# Design review: a minibinder against a transposase

The site on this transposase posed a mixed chemical problem. A binder had to satisfy the backbone hydrogen-bonding groups of a β-strand while accommodating aromatic, aliphatic and charged side chains on that strand and the nearby loops.

Target sequence, possibly a single domain: MMRPADQLPRVYLCTQSVDFRKSINGLSLLVEQSLQLDPFAPALYVFTNRRRDKVKILYWEKNGFCLWYKSLEQERFKWPDEVTTPTCVMDGEQLNRLLDGFDLWRNKPHQTLNYRTVG

Starting minibinder, 69 residues: GYFEAEIPALFPELRNGKREYVPGRVFVETANIDPIRETLRNLRRDHIIKSVVIYYVDEDGEKERYELQ

Predicted structure:
């Protein structure tokens, strides 16, 4: 699956939906003010709309922002529904799986909690 | 100015253990052409690209068709 940049070091997925009429300026303000992150950091900031059929990715590229945007006509992306944090941190491989339609969160609590604590 | 690309495509997804293609599109807005080149390179690996339209938008907001070299 396609991503807007090569291997960037960090992906921040915004857990709440966003008004997709926002463009670069609106999303960079959201990163700075709502997420309290640096929109100029070497990171990807990932957003979805309420219907989960669109994804926007904002990142700083040398001397300007890039806004990368994918929409699906008949499908929806799988977003975390039971997460209370404003962002989920992931890497580029996880982002590619999300963009391919995989559900990254269905098994996450089981995999992180039950496997390691019982020795 | 900046570049705009619109790339309608068929995207492979795994549904019920089967690989299926679903319609969708990618848009890119960027000051540099490199993100568009990268997007196209990656889409060509695994996807069916329907078309590619790239515009350069100048500081007055006027659009000109851009031919990728």
């Amino acid at each position: 699956m396609m991503r807007p940049a090569d291997q960037l070091p960090r992906v921040y997925l915004c857990t709440q939906s966003v008004d997709f009429r926002k463009s670069i300026n609106g999303l960079s303000l959201l990163v700075e003010q709502s997420l309290q992150l640096d929109p100029f950091a070497p990171a990807l900031y990932v957003f979805t709309n309420r219907r989960r059929d669109k994804v926007k990715i904002l990142y700083w590229e040398k001397n300007g922002f890039c806004l990368w945007y994918k929409s699906l006509e008949q499908e929806r992306f799988k977003w975390p529904d039971e997460v209370t944090t404003p962002t989920c941190v992931m890497d580029g491989e996880q982002l590619n799986r999300l963009l391919d339609g995989f559900d990254l969160w269905r098994n996450k609590p089981h995999q992180t909690l039950n496997y390691r604590t019982v020795g | 100015g900046y570049f705009e690309a619109e790339i309608p495509a068929l995207f492979p997804e795994l549904r019920n253990g089967k690989r299926e293609y679903v319609p969708g599109r990618v848009f890119v807005e960027t000051a540099n052409i490199d993100p568009i080149r990268e997007t196209l390179r990656n889409l060509r690996r695994d996807h069916i690209i329907k078309s590619v339209v790239i515009y350069y938008v100048d500081e007055d907001g006027e659009k000109e068709r851009y031919e990728l070299q």

The binder's second strand paired with the target from Leu67 to Glu73. Its first strand lay near target Lys70, Leu72 and Glu75, and its first helix met Cys66 and Trp68. All structures and binding effects here were predicted by computation, and none was measured.

## 1. Val22Lys and Pro23Asn

The Val22Lys, Pro23Asn mutant was predicted to bind far less avidly than the starting design, which remained the working design. In the binder's second strand, Val22 had rested against target Glu75, while Pro23 had contacted Glu73 and shared a backbone hydrogen bond with it. The mutant could not be placed reliably, perhaps because flexible polar side chains no longer held this segment in shape.

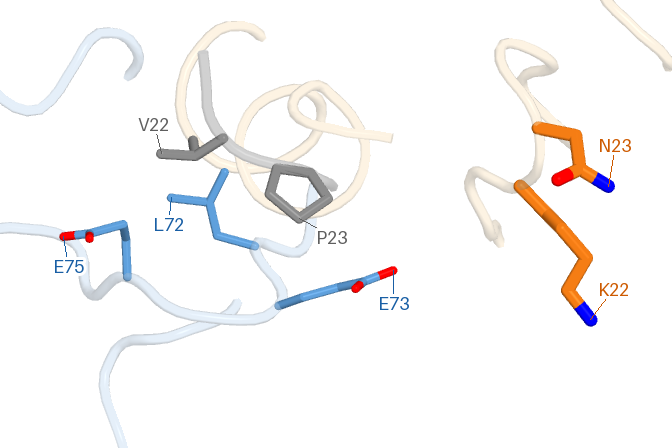
Val22Lys and Pro23Asn overlaid on the earlier pose, with old side chains gray, new ones orange, and target Leu72, Glu73 and Glu75 blue. Only one of the repeated predictions is pictured each time, with dashes for its possible hydrogen bonds; the text counts only contacts that most of the models share.

## 2. Phe27Arg

With Phe27Arg swapped in, the design became a stronger predicted binder, and the change was carried forward. Both residues at this second-strand position lay against target Tyr69 and hydrogen-bonded to its backbone, so the contacts did not explain the gain. Arginine may have offered the ring a cation–π interaction while tolerating solvent better.

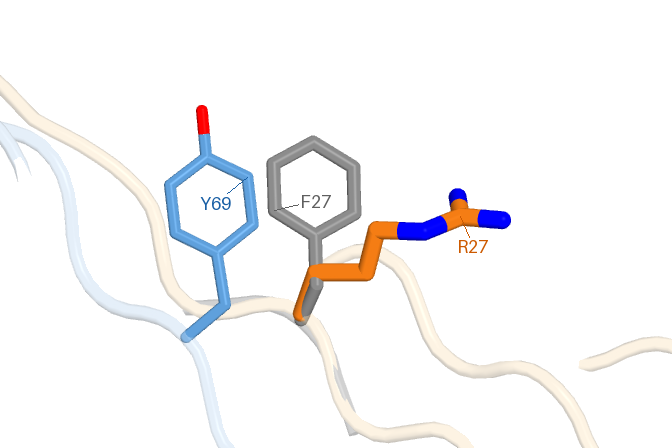
Phe27Arg beside target Tyr69.

## 3. Glu29Ser

Glu29Ser, in the binder's second strand, strongly disfavored modelled binding and was dropped. Glu29 had paired with the backbone of target Leu67, and no dependable complex emerged with serine. Serine can form the same backbone bond, which left the size of the loss unexplained.

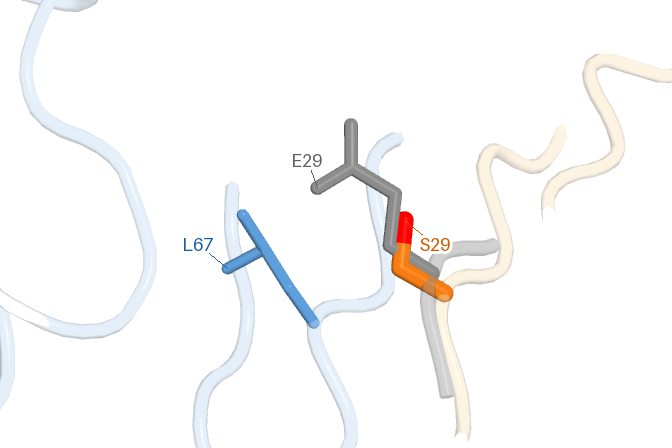
Glu29Ser overlaid on the earlier pose, beside target Leu67.

## 4. Val26Ser and Asn42Asp

The Val26Ser, Asn42Asp mutant was expected to bind much less avidly than the working design. Val26, on the second strand, had nestled against target Trp68 and Lys70, while Asn42, on the helix, had hydrogen-bonded to the backbone of Met1 and Met2. The mutant's placement was uncertain. Serine gave up nonpolar surface and aspartate gave up a hydrogen-bond donor, so either could have been responsible.

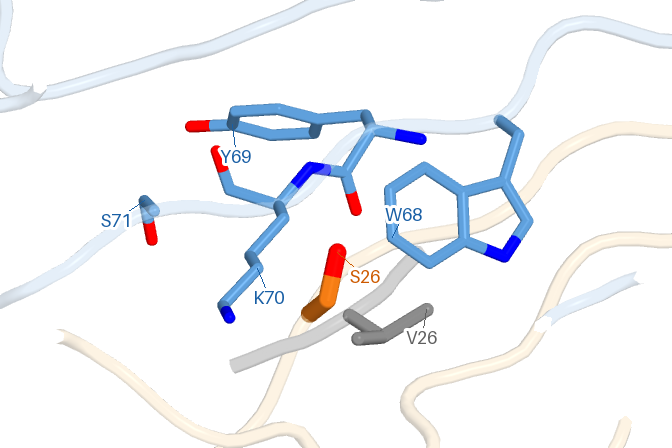
Val26Ser overlaid on the earlier pose, near target Trp68 and Lys70.

## 5. Arg25His and Arg27Phe

Introducing Arg25His and Arg27Phe gave a far weaker predicted binder, and neither was kept. The two arginines had paired with the backbone of target Ser71 and Tyr69, respectively, but the mutant had no well-defined binding mode. Because the starting design had docked with Phe27, suspicion fell mainly on His25, which may have disturbed the strand pairing.

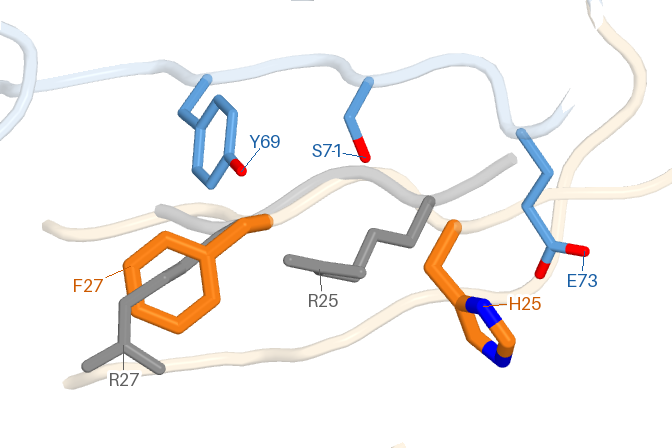
Arg25His and Arg27Phe overlaid on the earlier pose, with target Tyr69, Ser71 and Glu73.

## 6. Glu13Phe and Leu14Glu

Glu13Phe and Leu14Glu, in the first strand, strongly favored computed binding and joined Arg27 in the working design. Glu13 had held a negative charge close to target Glu75, whereas Phe13 settled among Leu72, Glu75, Phe77, Asp100 and Gly101. Leu14 had touched target Phe102; Glu14 kept that contact, reached Gly101 and formed a backbone hydrogen bond with Asp100. Binder Phe11 lost contact with target Leu72.

Relief of charge repulsion, aromatic packing and the added backbone bond were all plausible contributors, although the two changes were not separated.

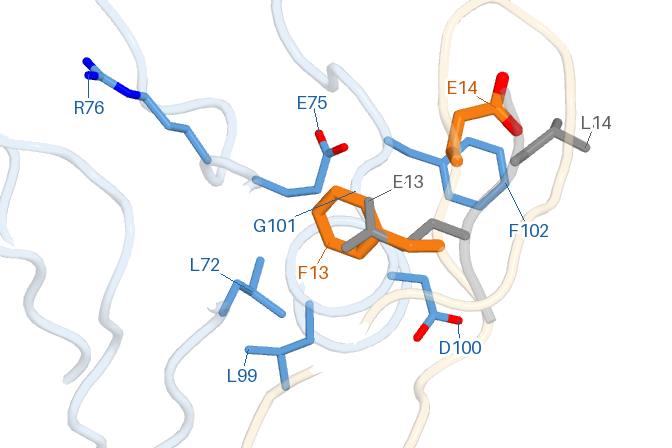
Glu13Phe and Leu14Glu among target Leu72, Glu75, Asp100, Gly101 and Phe102.

## 7. Phe13His and Asn42Glu

The Phe13His, Asn42Glu mutant was predicted to bind about as well as the working design and was not adopted. His13 retained target Glu75, Asp100 and Gly101, lost Leu72 and Phe77, and hydrogen-bonded to the Asp100 backbone. On the helix, Glu42 touched target Met1 and Met2, where Asn42 had touched only Met1. The new interactions may have offset the reduced hydrophobic packing.

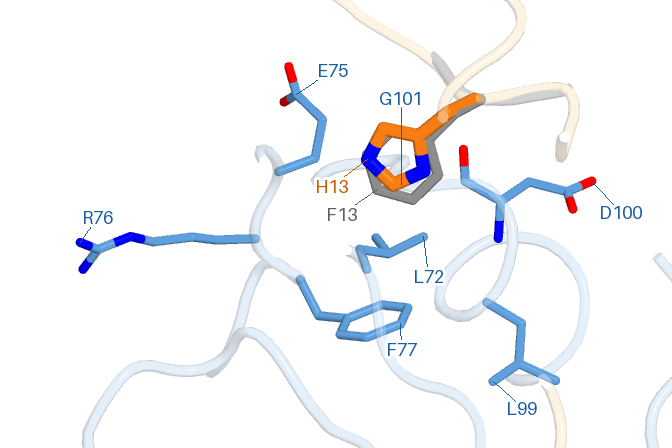
Phe13His with target Leu72, Glu75, Phe77, Asp100 and Gly101.

## 8. Thr39Asn

Swapping in Thr39Asn left a weaker binder in the model, so threonine stayed. Both residues at this helix position hydrogen-bonded to target Trp68, and the contacts offered no explanation. Threonine's compact, branched shape may simply have fitted better.

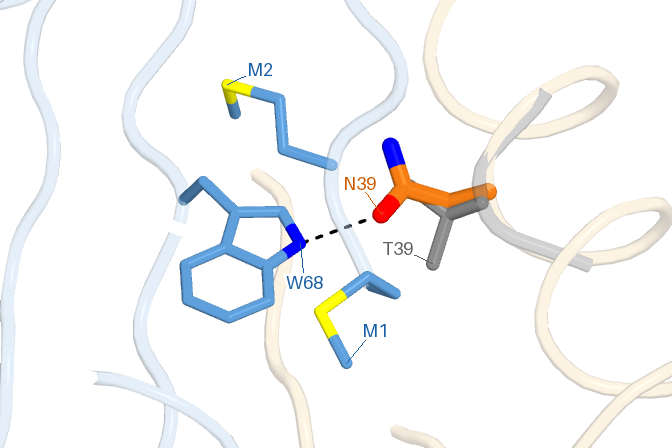
Thr39Asn near target Met1, Met2 and Trp68.

## 9. Arg15Lys and Lys18Arg

Arg15Lys and Lys18Arg together had a neutral influence on predicted binding, and the working design stood. Lys15, on the first strand, reproduced arginine's packing and salt bridge with target Glu75, suggesting that either positive side chain could serve. Position 18, on the second strand, made no lasting target contact with either residue.

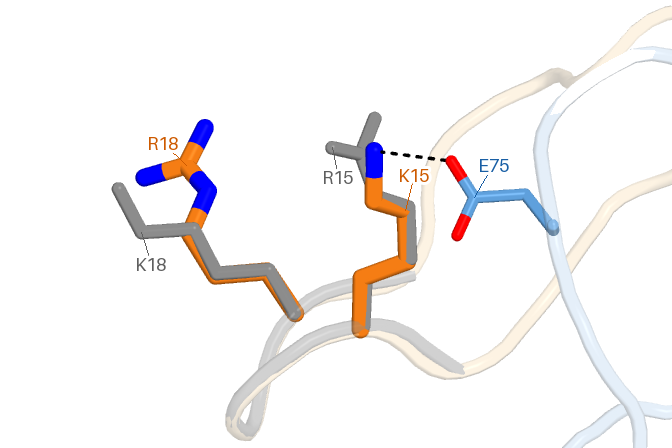
Arg15Lys and Lys18Arg with target Glu75.

## 10. Arg15Lys and Thr39Asn

The Arg15Lys, Thr39Asn mutant was expected to bind less avidly than the working design and was set aside. Lys15 again preserved the salt bridge to target Glu75. Asn39 this time exchanged the hydrogen bond with target Trp68 for packing against Met1 and a bond to its backbone. Thr39Asn had been unfavorable alone, making it the likelier cause.

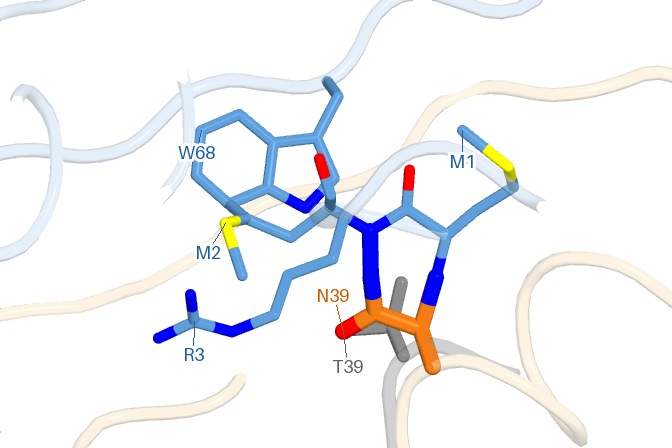
Thr39Asn with target Met1, Met2, Arg3 and Trp68.

## 11. Arg27Phe and Pro35Ile

With Arg27Phe and Pro35Ile, the design ended up a weaker computed binder, and both were discarded. Phe27 maintained the contacts with target Tyr69 but reversed an earlier gain. In the helix, Pro35 had sat against target Glu61 and Cys66, whereas Ile35 only grazed Tyr59 and Cys66. Hydrogen bonds from binder Asn32 to the target Glu61 backbone and from binder Thr39 to target Trp68 also disappeared. The helix may have shifted, though isoleucine's share of the loss was unresolved.

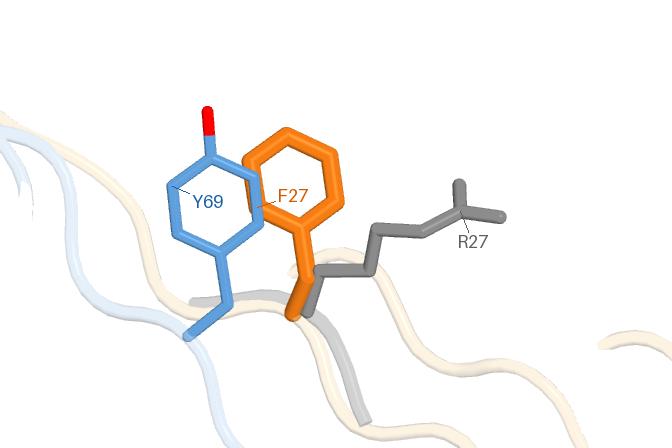
Arg27Phe beside target Tyr69.

## 12. Asp46Tyr

Asp46Tyr, in the binder's helix, was roughly neutral for modelled binding and was not retained. Tyrosine leaned on target Met1, which aspartate had only brushed. Binder Glu38 also gained a salt bridge to target Arg3, and binder Asn42 a hydrogen bond to the Met2 backbone. These additions may have counted for little because chain ends are often mobile.

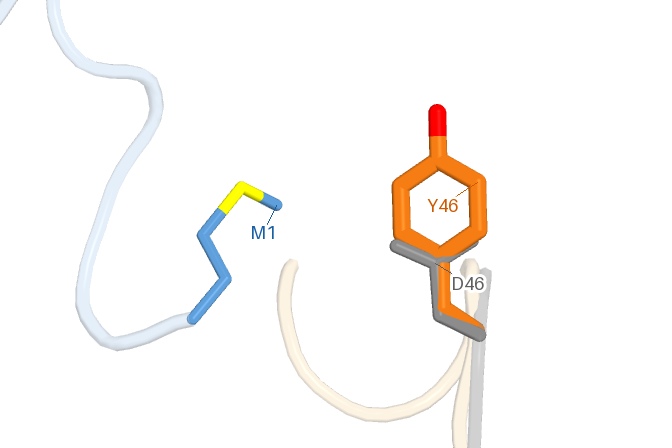
Asp46Tyr beside target Met1.

## 13. Phe11Arg and Phe13Gly

The Phe11Arg, Phe13Gly mutant was predicted to bind far less avidly than the working design. Phe11 had lain against target Lys70, and Phe13 had covered the patch around Leu72 and Phe77. Without these first-strand rings, no trustworthy complex was obtained. Lost nonpolar packing, a positive charge near target Lys70 and glycine's flexibility could each have contributed.

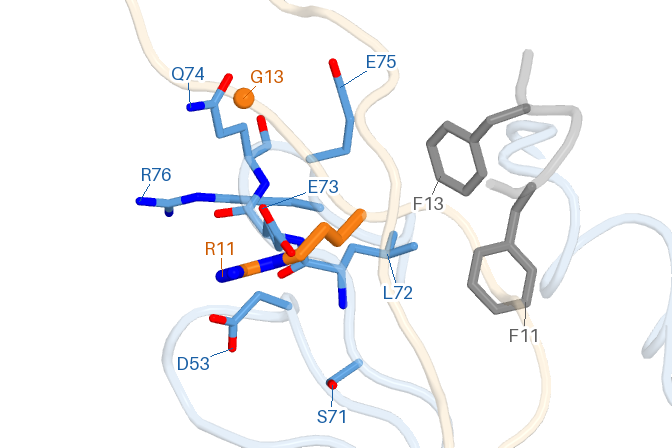
Phe11Arg and Phe13Gly overlaid on the earlier pose, near target Ser71, Leu72, Glu73 and Glu75.

## 14. Phe13Arg and Asn42Asp

Substituting Phe13Arg and Asn42Asp produced a weaker predicted binder, leaving the working design unchanged. Of phenylalanine's target partners, Arg13 kept only Asp100, bonding to its backbone, and it brought a positive charge close to Lys70. Binder Glu14 lost its bond to Asp100 and its contacts with Gly101 and Phe102. Asp42 touched target Met2 instead of Met1, and binder Phe11 picked up Met1 and Leu72. Disruption around position 13 was a plausible cause, but Asp42 could not be excluded.

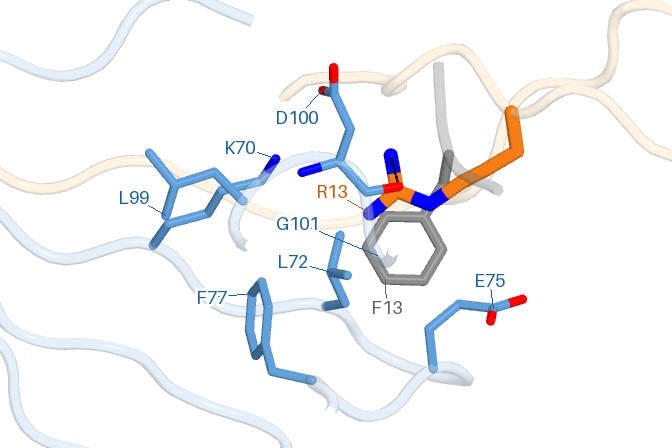
Phe13Arg with target Lys70, Leu72, Glu75, Phe77 and Asp100.

## 15. Pro12Leu and Lys18Arg

Pro12Leu and Lys18Arg together favored computed binding and entered the working design. Leu12, like proline, only skimmed target Asp100, and position 18 still had no persistent target contact. Neighboring Phe11, however, regained target Leu72. Removing proline's backbone constraint may have let the first strand settle, a reading consistent with the neutral result of mutant 9, which also carried Lys18Arg. Neither change was tested alone.

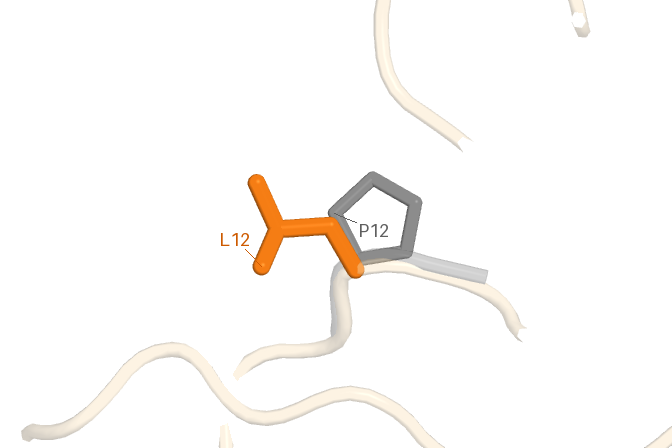
Pro12Leu, with no target residue near enough to be drawn.

## 16. Phe11Ala and Arg25Leu

The Phe11Ala, Arg25Leu mutant was expected to bind much less avidly than the working design and was rejected. Phe11 had spanned target Lys70 and Leu72, and Arg25 had paired with the Ser71 backbone. No reliable arrangement was found for the mutant. Alanine was probably too small to replace the ring, but the loss of Arg25 had also accompanied a large decline in mutant 5.

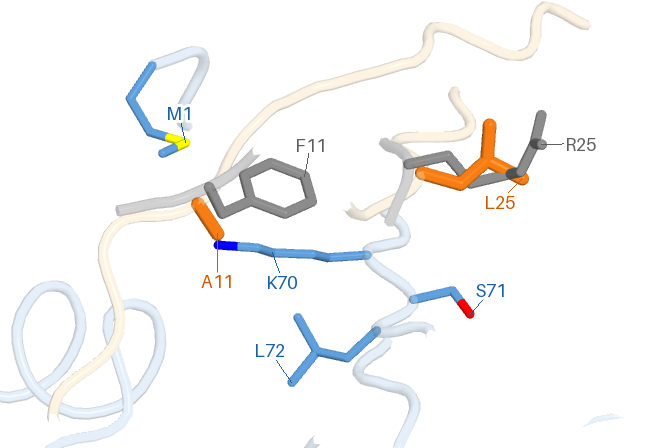
Phe11Ala and Arg25Leu overlaid on the earlier pose, with target Met1, Lys70, Ser71 and Leu72.

## The final design and the target's preferences

The best design was mutant 15, which carried Pro12Leu, Glu13Phe, Leu14Glu, Lys18Arg and Phe27Arg. It was predicted to bind far better than the starting design, with a confidently modelled interface.

Final sequence: GYFEAEIPALFLFERNGRREYVPGRVRVETANIDPIRETLRNLRRDHIIKSVVIYYVDEDGEKERYELQ

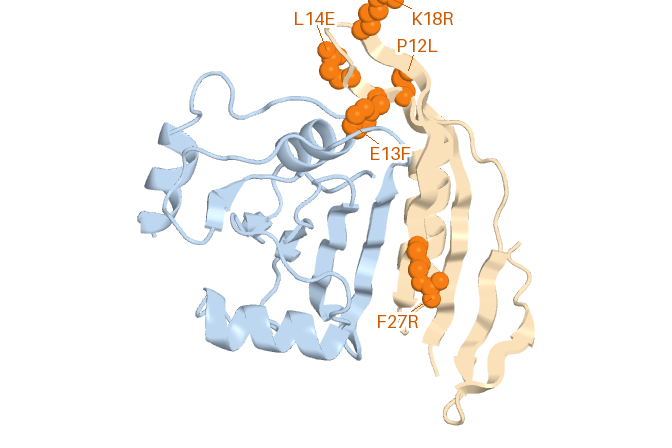
The final complex, with the target pale blue, the binder pale orange, and side chains that differ from the start as orange spheres.

The predictions favored a binder strand paired through positions 23, 25, 27 and 29 with target Glu73, Ser71, Tyr69 and Leu67. Although these were backbone bonds, side chains mattered: arginine outperformed phenylalanine at 27, and glutamate far outperformed serine at 29. Binder Val22, Pro23, Arg25 and Val26 appeared worth keeping, on the evidence of paired changes.

On the first strand, the predictions favored rings at 11 and 13: Phe11 against target Lys70 and Leu72, and Phe13 among Leu72, Phe77 and Gly101, with histidine a possible alternative at 13. Leu12, a backbone bond from Glu14 to target Asp100, and a positive residue at 15 facing Glu75 completed that surface. The helix did best with Pro35 near target Cys66 and Thr39 at Trp68, while extra contact with the target's N-terminus brought no clear computed benefit. The choices to avoid were asparagine at 39, serine at 29 and, less certainly, charged residues or glycine at 13 and polar or very small replacements for the nonpolar contacts at 11, 22 and 26.